# A minibinder for a glyoxalase-like protein

A tryptophan in a surface loop is the most distinctive residue of this site on a glyoxalase-like domain-containing protein from Actinomycetes. Beside it lie a short helix and strands bearing charged and aromatic side chains. All structures and binding effects here are computed, not measured.

Target sequence: MGTFWTLGCDADDPQRLAAFWALALGYVKEPGFDEPDNASIVDPDGRGPAIGFLKVPEGKSAKNRTHIDIRVAGPGPWDMAERARLIRKKVPELVAAGATVVREEWYGDVLGHVVMHDPEGNEFCVA

Starting binder, 91 residues: GKTLSEKVTFKDGVTIKVELESDDDDDDDWDVEVEVEAEGPEDYPYHIGDKIQYIFYLIYKKVDDDDLKDVVEDLMEEVLENIGEIDFSVN

The predicted pose of the binder on its target:
Amino acid sequence: MGTFWTLGCDADDPQRLAAFWALALGYVKEPGFDEPDNASIVDPDGRGPAIGFLKVPEGKSAKNRTHIDIRVAGPGPWDMAERARLIRKKVPELVAAGATVVREEWYGDVLGHVVMHDPEGNEFCVA
Amino acid sequence: GKTLSEKVTFKDGVTIKVELESDDDDDDDWDVEVEVEAEGPEDYPYHIGDKIQYIFYLIYKKVDDDDLKDVVEDLMEEVLENIGEIDFSVN
């Protein structure tokens, strides 16, 4: 049985970044972490790890060496056109929440995944 | 036997070939071969899986027989559940 674990993220604005990732992952904010210097989000279904955000004075100066891959299709449709449709539905929602598109990766004429930055410039994928 | 295959070279230079073969009258006896070739760093295992899924999708679209379509889907799921056992060689 694997151990319980959590993910820690350094942030310039923990509350804002936590709100973005809660929307992105379908997570909810954990009560009791409402101050500017930290935030916490949890999977309401208890499947994924909690994610904490801590205010740090350092800005981002290089590409992150880890990133989250948001699997919008889940164990999802093997139909690549439907998979691509789910990606195309998610990406605008993330952009409206403050993310930016870095690049689209196409498999032939089918959208395969999208590389994005979160509101603080952290790299992640939608697949 | 039946043979179903596709080979795709992706824009990042990764080439993947999937070949499905059966004995003529045994739907439970399918051989699956997946070959991955790259001229540099390949890709994250989960993105390799996504590319393999795309190739299975191309095969599925070419098949008109609903029972055979189900076989293709089942084989894809088996391959993706065992992605770490796929032979990554330069061919």
């Amino acid at each position: 049985m694997g151990t319980f674990w959590t993910l820690g993220c350094d942030a310039d604005d923990p509350q804002r970044l936590a709100a973005f990732w809660a929307l992105a992952l379908g997570y909810v904010k954990e009560p009791g972490f409402d101050e500017p210097d930290n935030a916490s989000i949890v999977d309401p279904d208890g499947r994924g790890p909690a994610i904490g955000f801590l205010k740090v004075p350092e800005g981002k100066s290089a590409k992150n060496r880890t990133h989250i891959d948001i699997r919008v299709a889940g164990p999802g449709p093997w139909d690549m056109a439907e998979r691509a449709r789910l990606i195309r539905k998610k990406v605008p929602e993330l952009v409206a929440a403050g993310a930016t598109v870095v690049r689209e990766e196409w498999y032939g004429d089918v959208l395969g995944h999208v590389v994005m930055h979160d509101p603080e410039g952290n790299e992640f994928c939608v697949a | 036997g039946k043979t179903l295959s596709e080979k795709v070279t992706f824009k990042d230079g990764v080439t993947i070939k999937v070949e499905l073969e059966s004995d003529d009258d045994d739907d439970d006896d399918w051989d699956v071969e997946v070959e991955v070739e790259a001229e540099g760093p390949e890709d994250y295992p989960y993105h390799i899986g996504d590319k393999i899924q795309y190739i299975f999708y191309l095969i599925y679209k070419k098949v008109d027989d609903d029972d055979l379509k189900d076989v293709v889907e089942d084989l894809m799921e088996e391959v993706l559940e065992n992605i770490g056992e796929i032979d990554f060689s330069v061919n």

Substitutions are always in the binder. Each design is compared with the parent sequence, the best one up to that point.

## 1. Asp50Glu + Tyr54His + Tyr60Leu

In the binder's first helix, Asp50 forms salt bridges with target Arg71 and Arg83, Tyr54 rests against target Met80, Tyr107 and Val110, and Tyr60 meets target Trp78. Once these substitutions are introduced, the predicted interaction weakens. No reliable placement emerges, so the loss cannot be traced to any one change.

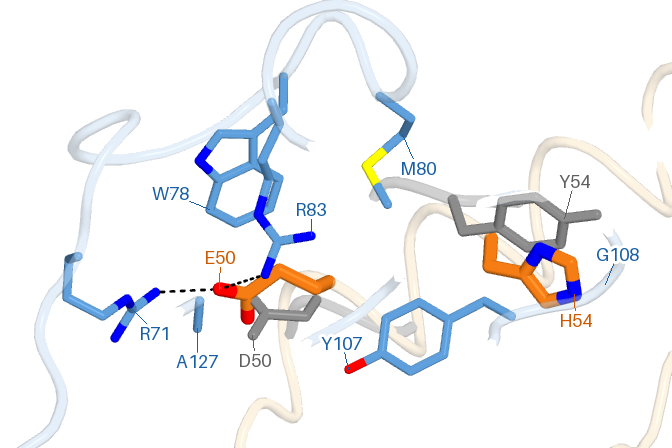
Asp50Glu and Tyr54His near target Arg71, Met80, Arg83 and Tyr107, with old side chains gray, new ones orange and target residues blue. Each close-up shows one of several predicted models, with close polar atoms joined by dashes; the text goes by what most predictions agree on, which may be fewer bonds.

## 2. Tyr54Arg + Tyr60Asp

Both tyrosines cover largely nonpolar target surface, Tyr54 around Met80 and Tyr60 at Trp78. The predicted effect on binding is strongly unfavorable. The binder's position becomes uncertain, plausibly because charged groups are costly to bury where aromatic rings sat.

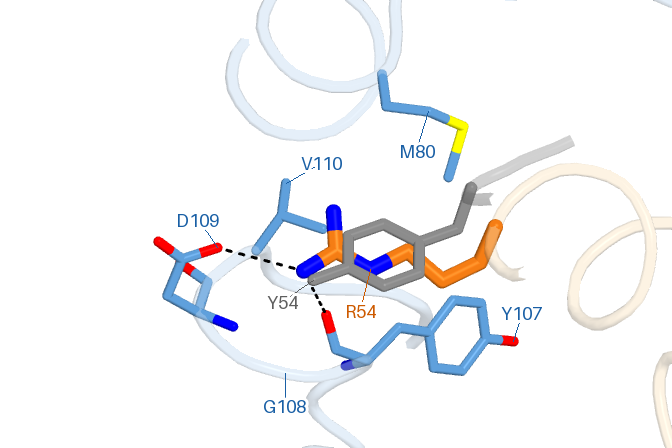
Tyr54Arg with target Met80, Tyr107 and Val110.

## 3. Pro41Gly + Tyr46Arg + Glu73Lys

Loop residue Pro41 has no lasting target contact, Tyr46 hydrogen-bonds to target His67 and touches Asp69, and Glu73 in the second helix lies against target Trp78. Judged against the parent sequence, the variant's modelled hold is neither firmer nor looser. Gly41 stays clear, Arg46 only grazes target Arg71, and Lys73 still meets Trp78. Binder His47 gains a hydrogen bond to Asp69, which may offset the lost tyrosine contacts.

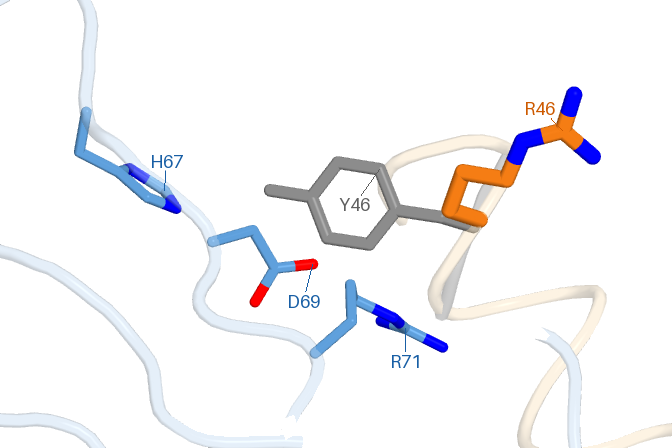
Tyr46Arg with target His67, Asp69 and Arg71.

## 4. Tyr46Glu + Tyr54His + Glu73Asp

The outgoing residues touch the target at His67 and Asp69 (Tyr46), the Met80 patch (Tyr54) and Trp78 (Glu73). Should all three be replaced, predicted recognition will deteriorate sharply. No dependable complex results. Glu46 could be repelled by Asp69, and histidine offers less nonpolar surface than tyrosine, but neither effect is isolated.

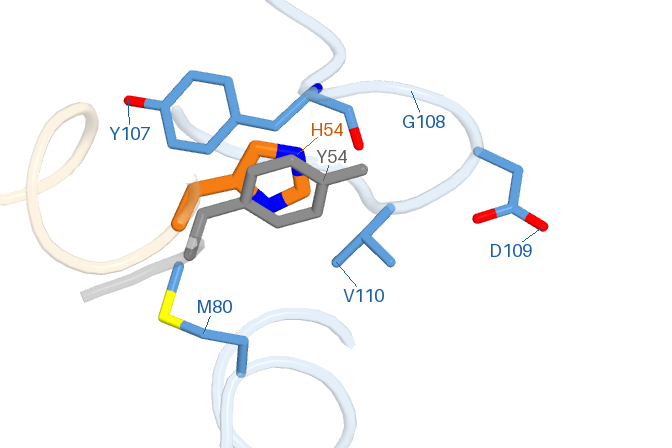
Tyr54His beside target Met80, Tyr107 and Val110.

## 5. Gln53Trp + Tyr57Arg + Tyr60His

Gln53 hydrogen-bonds to the target backbone at Pro77 and Trp78, Tyr57 lies across target Trp78, Asp79 and Met80, and Tyr60 adjoins Trp78. The variant's affinity is estimated to be close to that of the parent sequence.

The binder shifts, with Trp53 lying against Pro77 and Trp78 and keeping the backbone bond to Trp78. Arg57 only brushes the target, His60 loses contact, and binder Tyr54 leaves target Val110. The added tryptophan may compensate for these losses.

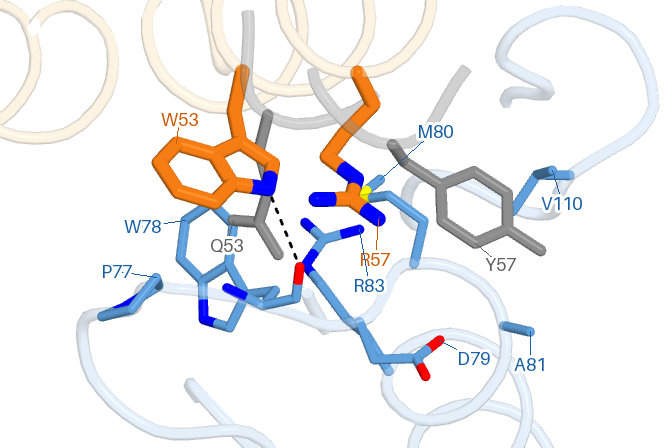
Gln53Trp and Tyr57Arg along target Pro77, Trp78, Asp79 and Met80.

## 6. Asp50Glu + Phe56Trp

Asp50 pairs with target Arg71 and Arg83, while Phe56 just reaches target Trp78. The resulting design is predicted to be a looser binder than the parent sequence. Its placement is unresolved. Glutamate keeps the charge but is longer, so the salt bridges may depend on exact reach, although the bulkier Trp56 could also be responsible.

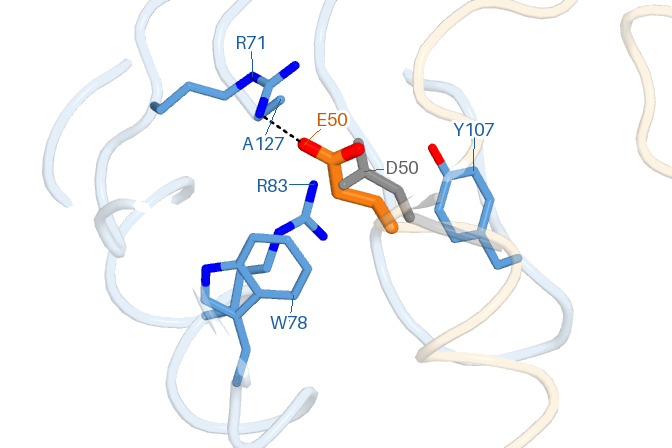
Asp50Glu with target Arg71, Arg83 and Tyr107.

## 7. Phe10Lys + His47Tyr + Glu73Gln

Phe10, on the first strand, leans on target Tyr107, loop residue His47 meets target His113, and Glu73 meets target Trp78. Once the three are replaced, the computed interaction weakens greatly. The model finds no trustworthy arrangement. Losing the aromatic partner of Tyr107 is one possible cause, and crowding by Tyr47 is another.

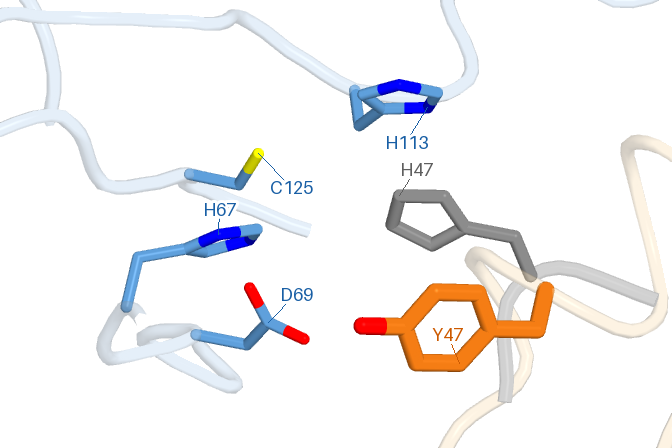
His47Tyr among target His67, Asp69, His113 and Cys125.

## 8. Tyr46Lys + Tyr57Trp

Tyr46 engages target His67 and Asp69, and Tyr57 covers target Trp78, Asp79 and Met80. The predicted effect on binding is favorable, and both substitutions are carried forward.

Trp57 keeps the tyrosine's contacts and extends to target Ala81 and Val110, while binder Gln53 now also rests on Trp78. Lys46 merely skims Asp69 and Arg71. The larger ring covering more nonpolar surface is the likelier explanation, though it is not tested alone.

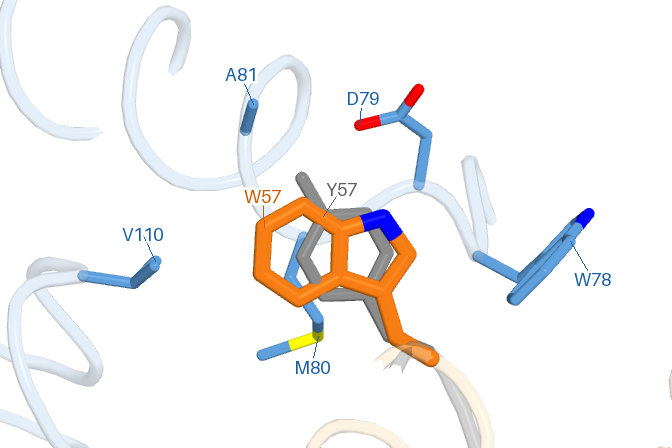
Tyr57Trp with target Trp78, Asp79, Met80, Ala81 and Val110.

## 9. His47Lys + Asp87Glu

His47 sits against target His113, while Asp87, on the fourth strand, makes no steady contact. Judged against the parent sequence, the variant's predicted hold is about as firm, and the parent stays.

Lys47 forms a salt bridge with target Asp69 and lies along His113 and Cys125, while Glu87 remains uninvolved. Losses elsewhere may cancel the gain: binder Tyr44 leaves His67, Asp50 packs less against target Arg83, and Gln53 gives up its bond to the Pro77 backbone.

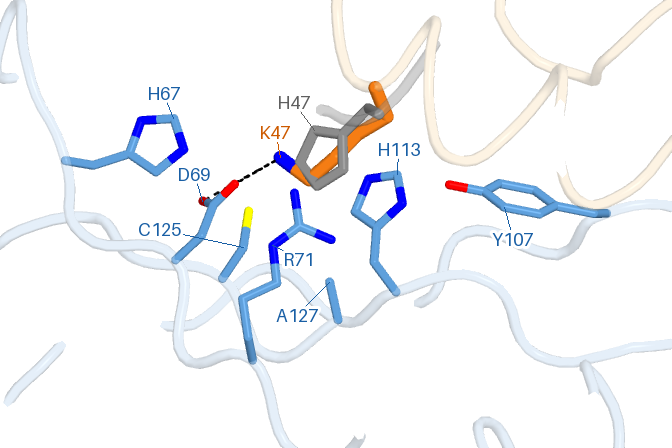
His47Lys with target Asp69, His113 and Cys125.

## 10. Asp50Gln + Lys51Val + Trp57Leu

In the first helix, Asp50 pairs with the target's arginines, Lys51 lies against target Tyr107, and Trp57 spans target Trp78 to Ala81 and Val110. Should these substitutions be made, recognition is expected to deteriorate.

The binder docks differently. Gln50 hydrogen-bonds to the backbone of target Ala99, Val51 touches Val95 and Ala96, and Leu57 has no steady partner. Removing the charges and the large ring together probably leaves too little to specify the original site.

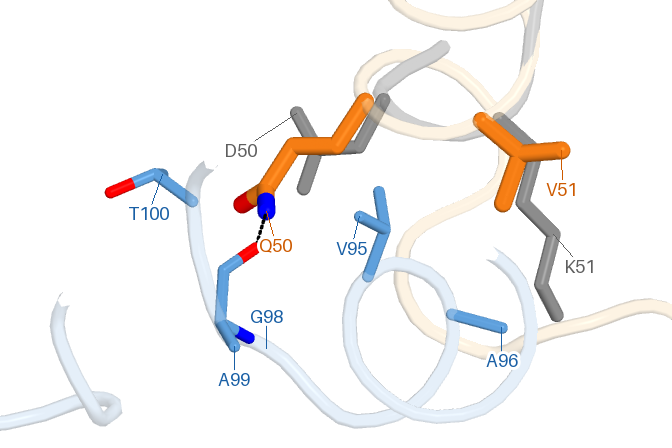
Asp50Gln and Lys51Val near target Val95, Ala96 and Ala99, with the old binder laid onto the variant's pose.

## 11. His47Arg + Asp50Asn

His47 contacts target His113, and Asp50 bridges target Arg71 and Arg83. The variant's affinity is estimated to be far lower than that of the parent sequence. Its binding geometry is unreliable. Asparagine has roughly aspartate's shape without its charge, which suggests that the salt bridges matter, but Arg47 also brings positive charge near Arg71.

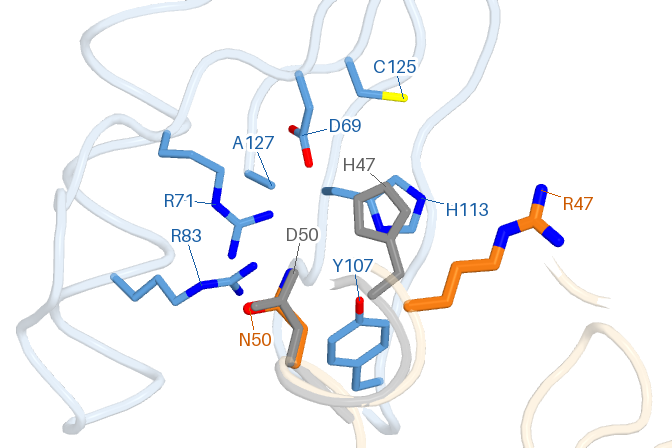
His47Arg and Asp50Asn, laid onto the parent's pose, with target Asp69, Arg71, Arg83 and His113.

## 12. Phe10Leu + Lys51Glu

Phe10 and Lys51 both lie against target Tyr107. With both replaced, the design is predicted to be a much looser binder than the parent sequence. No convincing complex is obtained. Tyr107 may need an aromatic neighbor, lysine's long aliphatic stem, or both.

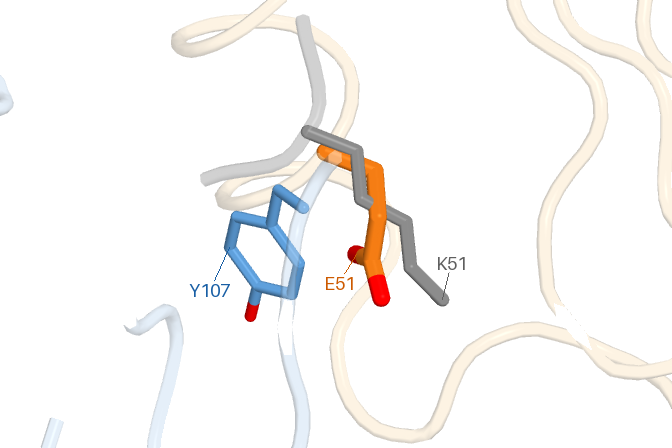
Lys51Glu beside target Tyr107.

## 13. Tyr44His + Gln53Trp + Tyr54Ile

Loop residue Tyr44 touches target His67, and Gln53 bonds to the target's Pro77 and Trp78 backbone. In this parent, Tyr54 both fills the Met80 patch and hydrogen-bonds to the backbone of target Tyr107. Once these substitutions are introduced, the modelled interaction weakens severely.

The binder has no clear position. Trp53 is tolerated in design 5, albeit with different neighbors, so suspicion falls more on Ile54, which lacks both ring and hydroxyl.

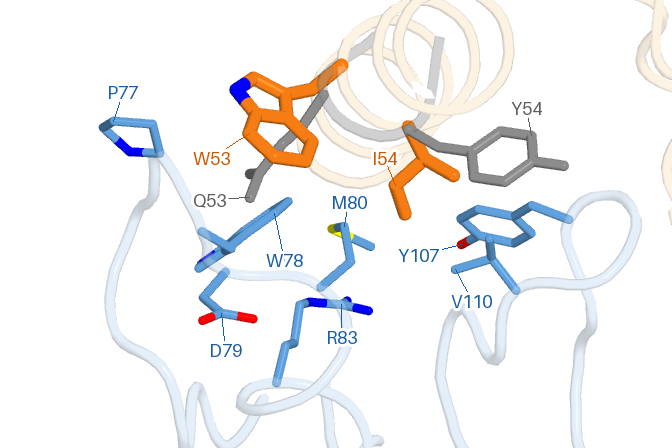
Gln53Trp and Tyr54Ile near target Pro77, Trp78, Met80 and Tyr107.

## 14. Phe10Leu + Tyr54Leu + Glu73Asp

Phe10 and Tyr54 both contact target Tyr107, and Glu73 here hydrogen-bonds to target Trp78 as well as resting on it. The computed effect on binding is strongly unfavorable. Docking is again uncertain. Leucine keeps positions 10 and 54 hydrophobic, hinting that this is not enough, though the shorter Asp73 may contribute.

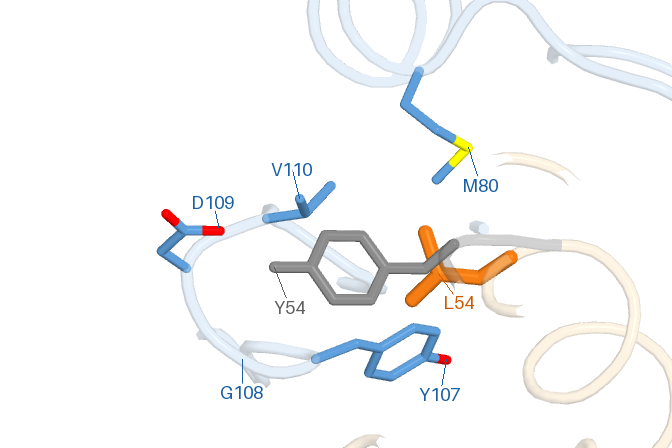
Tyr54Leu with target Met80, Tyr107 and Val110.

## 15. Tyr44Trp + His47Met + Lys51Asn

Tyr44, His47 and Lys51 touch target His67, His113 and Tyr107, respectively. Judged against the parent sequence, the variant's predicted hold is far looser. Without a credible complex the cause stays open, although asparagine is probably too short and polar to cover Tyr107 as lysine does.

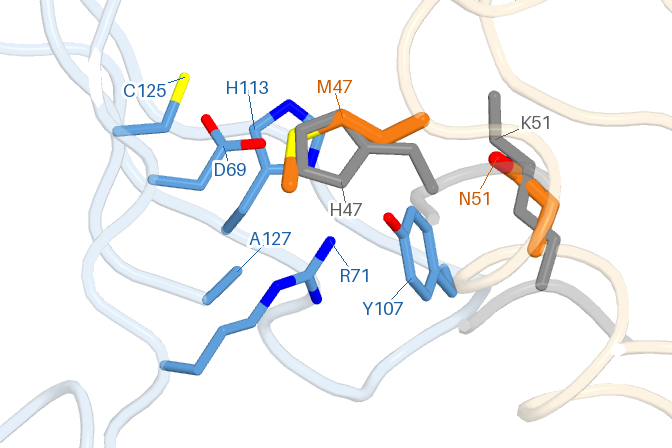
His47Met and Lys51Asn near target Asp69, Tyr107 and His113.

## 16. His47Lys + Ile83Arg + Ser89Glu

His47 rests on target His113, while the binder's Ile83, in a loop, and Ser89, on the fourth strand, have no steady partners. Should these substitutions be made, predicted recognition will improve. All three are carried forward.

Lys47 again pairs with target Asp69 and lies along His113 and Cys125, with the same losses as in design 9. Binder Arg83 grazes target Pro75, and Glu89 stays free. This time the binder shifts: its Met76 and Leu80 reach target Pro77 and Gly76, respectively, and Asp50 meets Trp78. Since Lys47 brings no net gain in design 9, this added packing may make the difference.

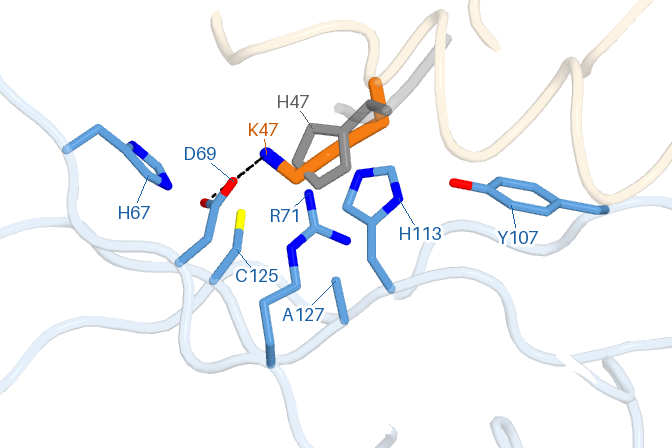
His47Lys among target Asp69, Arg71, His113 and Cys125.

## 17. Asp12Ser + Asp28Glu + Phe56Leu

Loop residue Asp12 lies close to the like-charged target Glu105. Asp28, in another loop, and Phe56, in the first helix, make no steady target contact in this parent. The variant's affinity is estimated to be higher than that of the parent sequence, and all three substitutions are kept.

None of the new side chains contacts the target consistently. Ser12 plausibly relieves repulsion from Glu105, and contacts reveal no role for the other two.

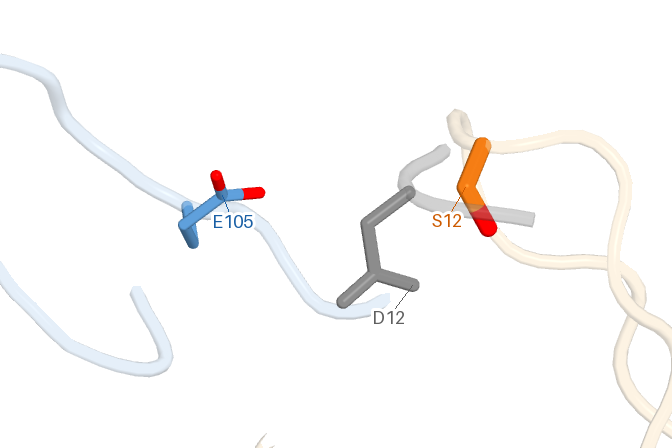
Asp12Ser near target Glu105.

## What the target wants from a binder

Design 17 is the best overall, with a confidently modelled interface and predicted binding far better than at the start. It carries Asp12Ser + Asp28Glu + Tyr46Lys + His47Lys + Phe56Leu + Tyr57Trp + Ile83Arg + Ser89Glu.

Final binder: GKTLSEKVTFKSGVTIKVELESDDDDDEDWDVEVEVEAEGPEDYPKKIGDKIQYILWLIYKKVDDDDLKDVVEDLMEEVLENRGEIDFEVN

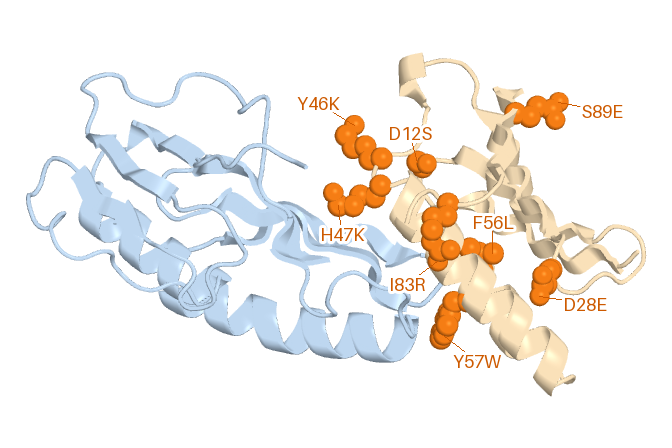
The final complex, with the target pale blue, the binder pale orange and side chains that differ from the start as orange spheres.

The predictions favor an interface built on the binder's first helix. Position 50 suits a short, negative aspartate between target Arg71 and Arg83. Position 54 suits tyrosine, whose ring covers target Met80, Tyr107 and Val110 and which also hydrogen-bonds to the Tyr107 backbone. Position 57 suits a broad tryptophan over target Asp79, Met80, Ala81 and Val110.

Around this core, the models favor Phe10 and Lys51 against target Tyr107, and a lysine at 47 reaching target Asp69. Binder Gln53 rests on target Trp78, while Met76, Glu77 and Leu80 of the second helix cover the target's Gly76 and Pro77. Position 46 can do without its tyrosine.

The predictions argue against an acidic residue near target Glu105, lengthening or neutralizing Asp50, and replacing Phe10, Lys51 or Tyr54 with the alternatives tried. Every design that alters one of those four fares worse, though always alongside other substitutions, so each individual preference remains an inference.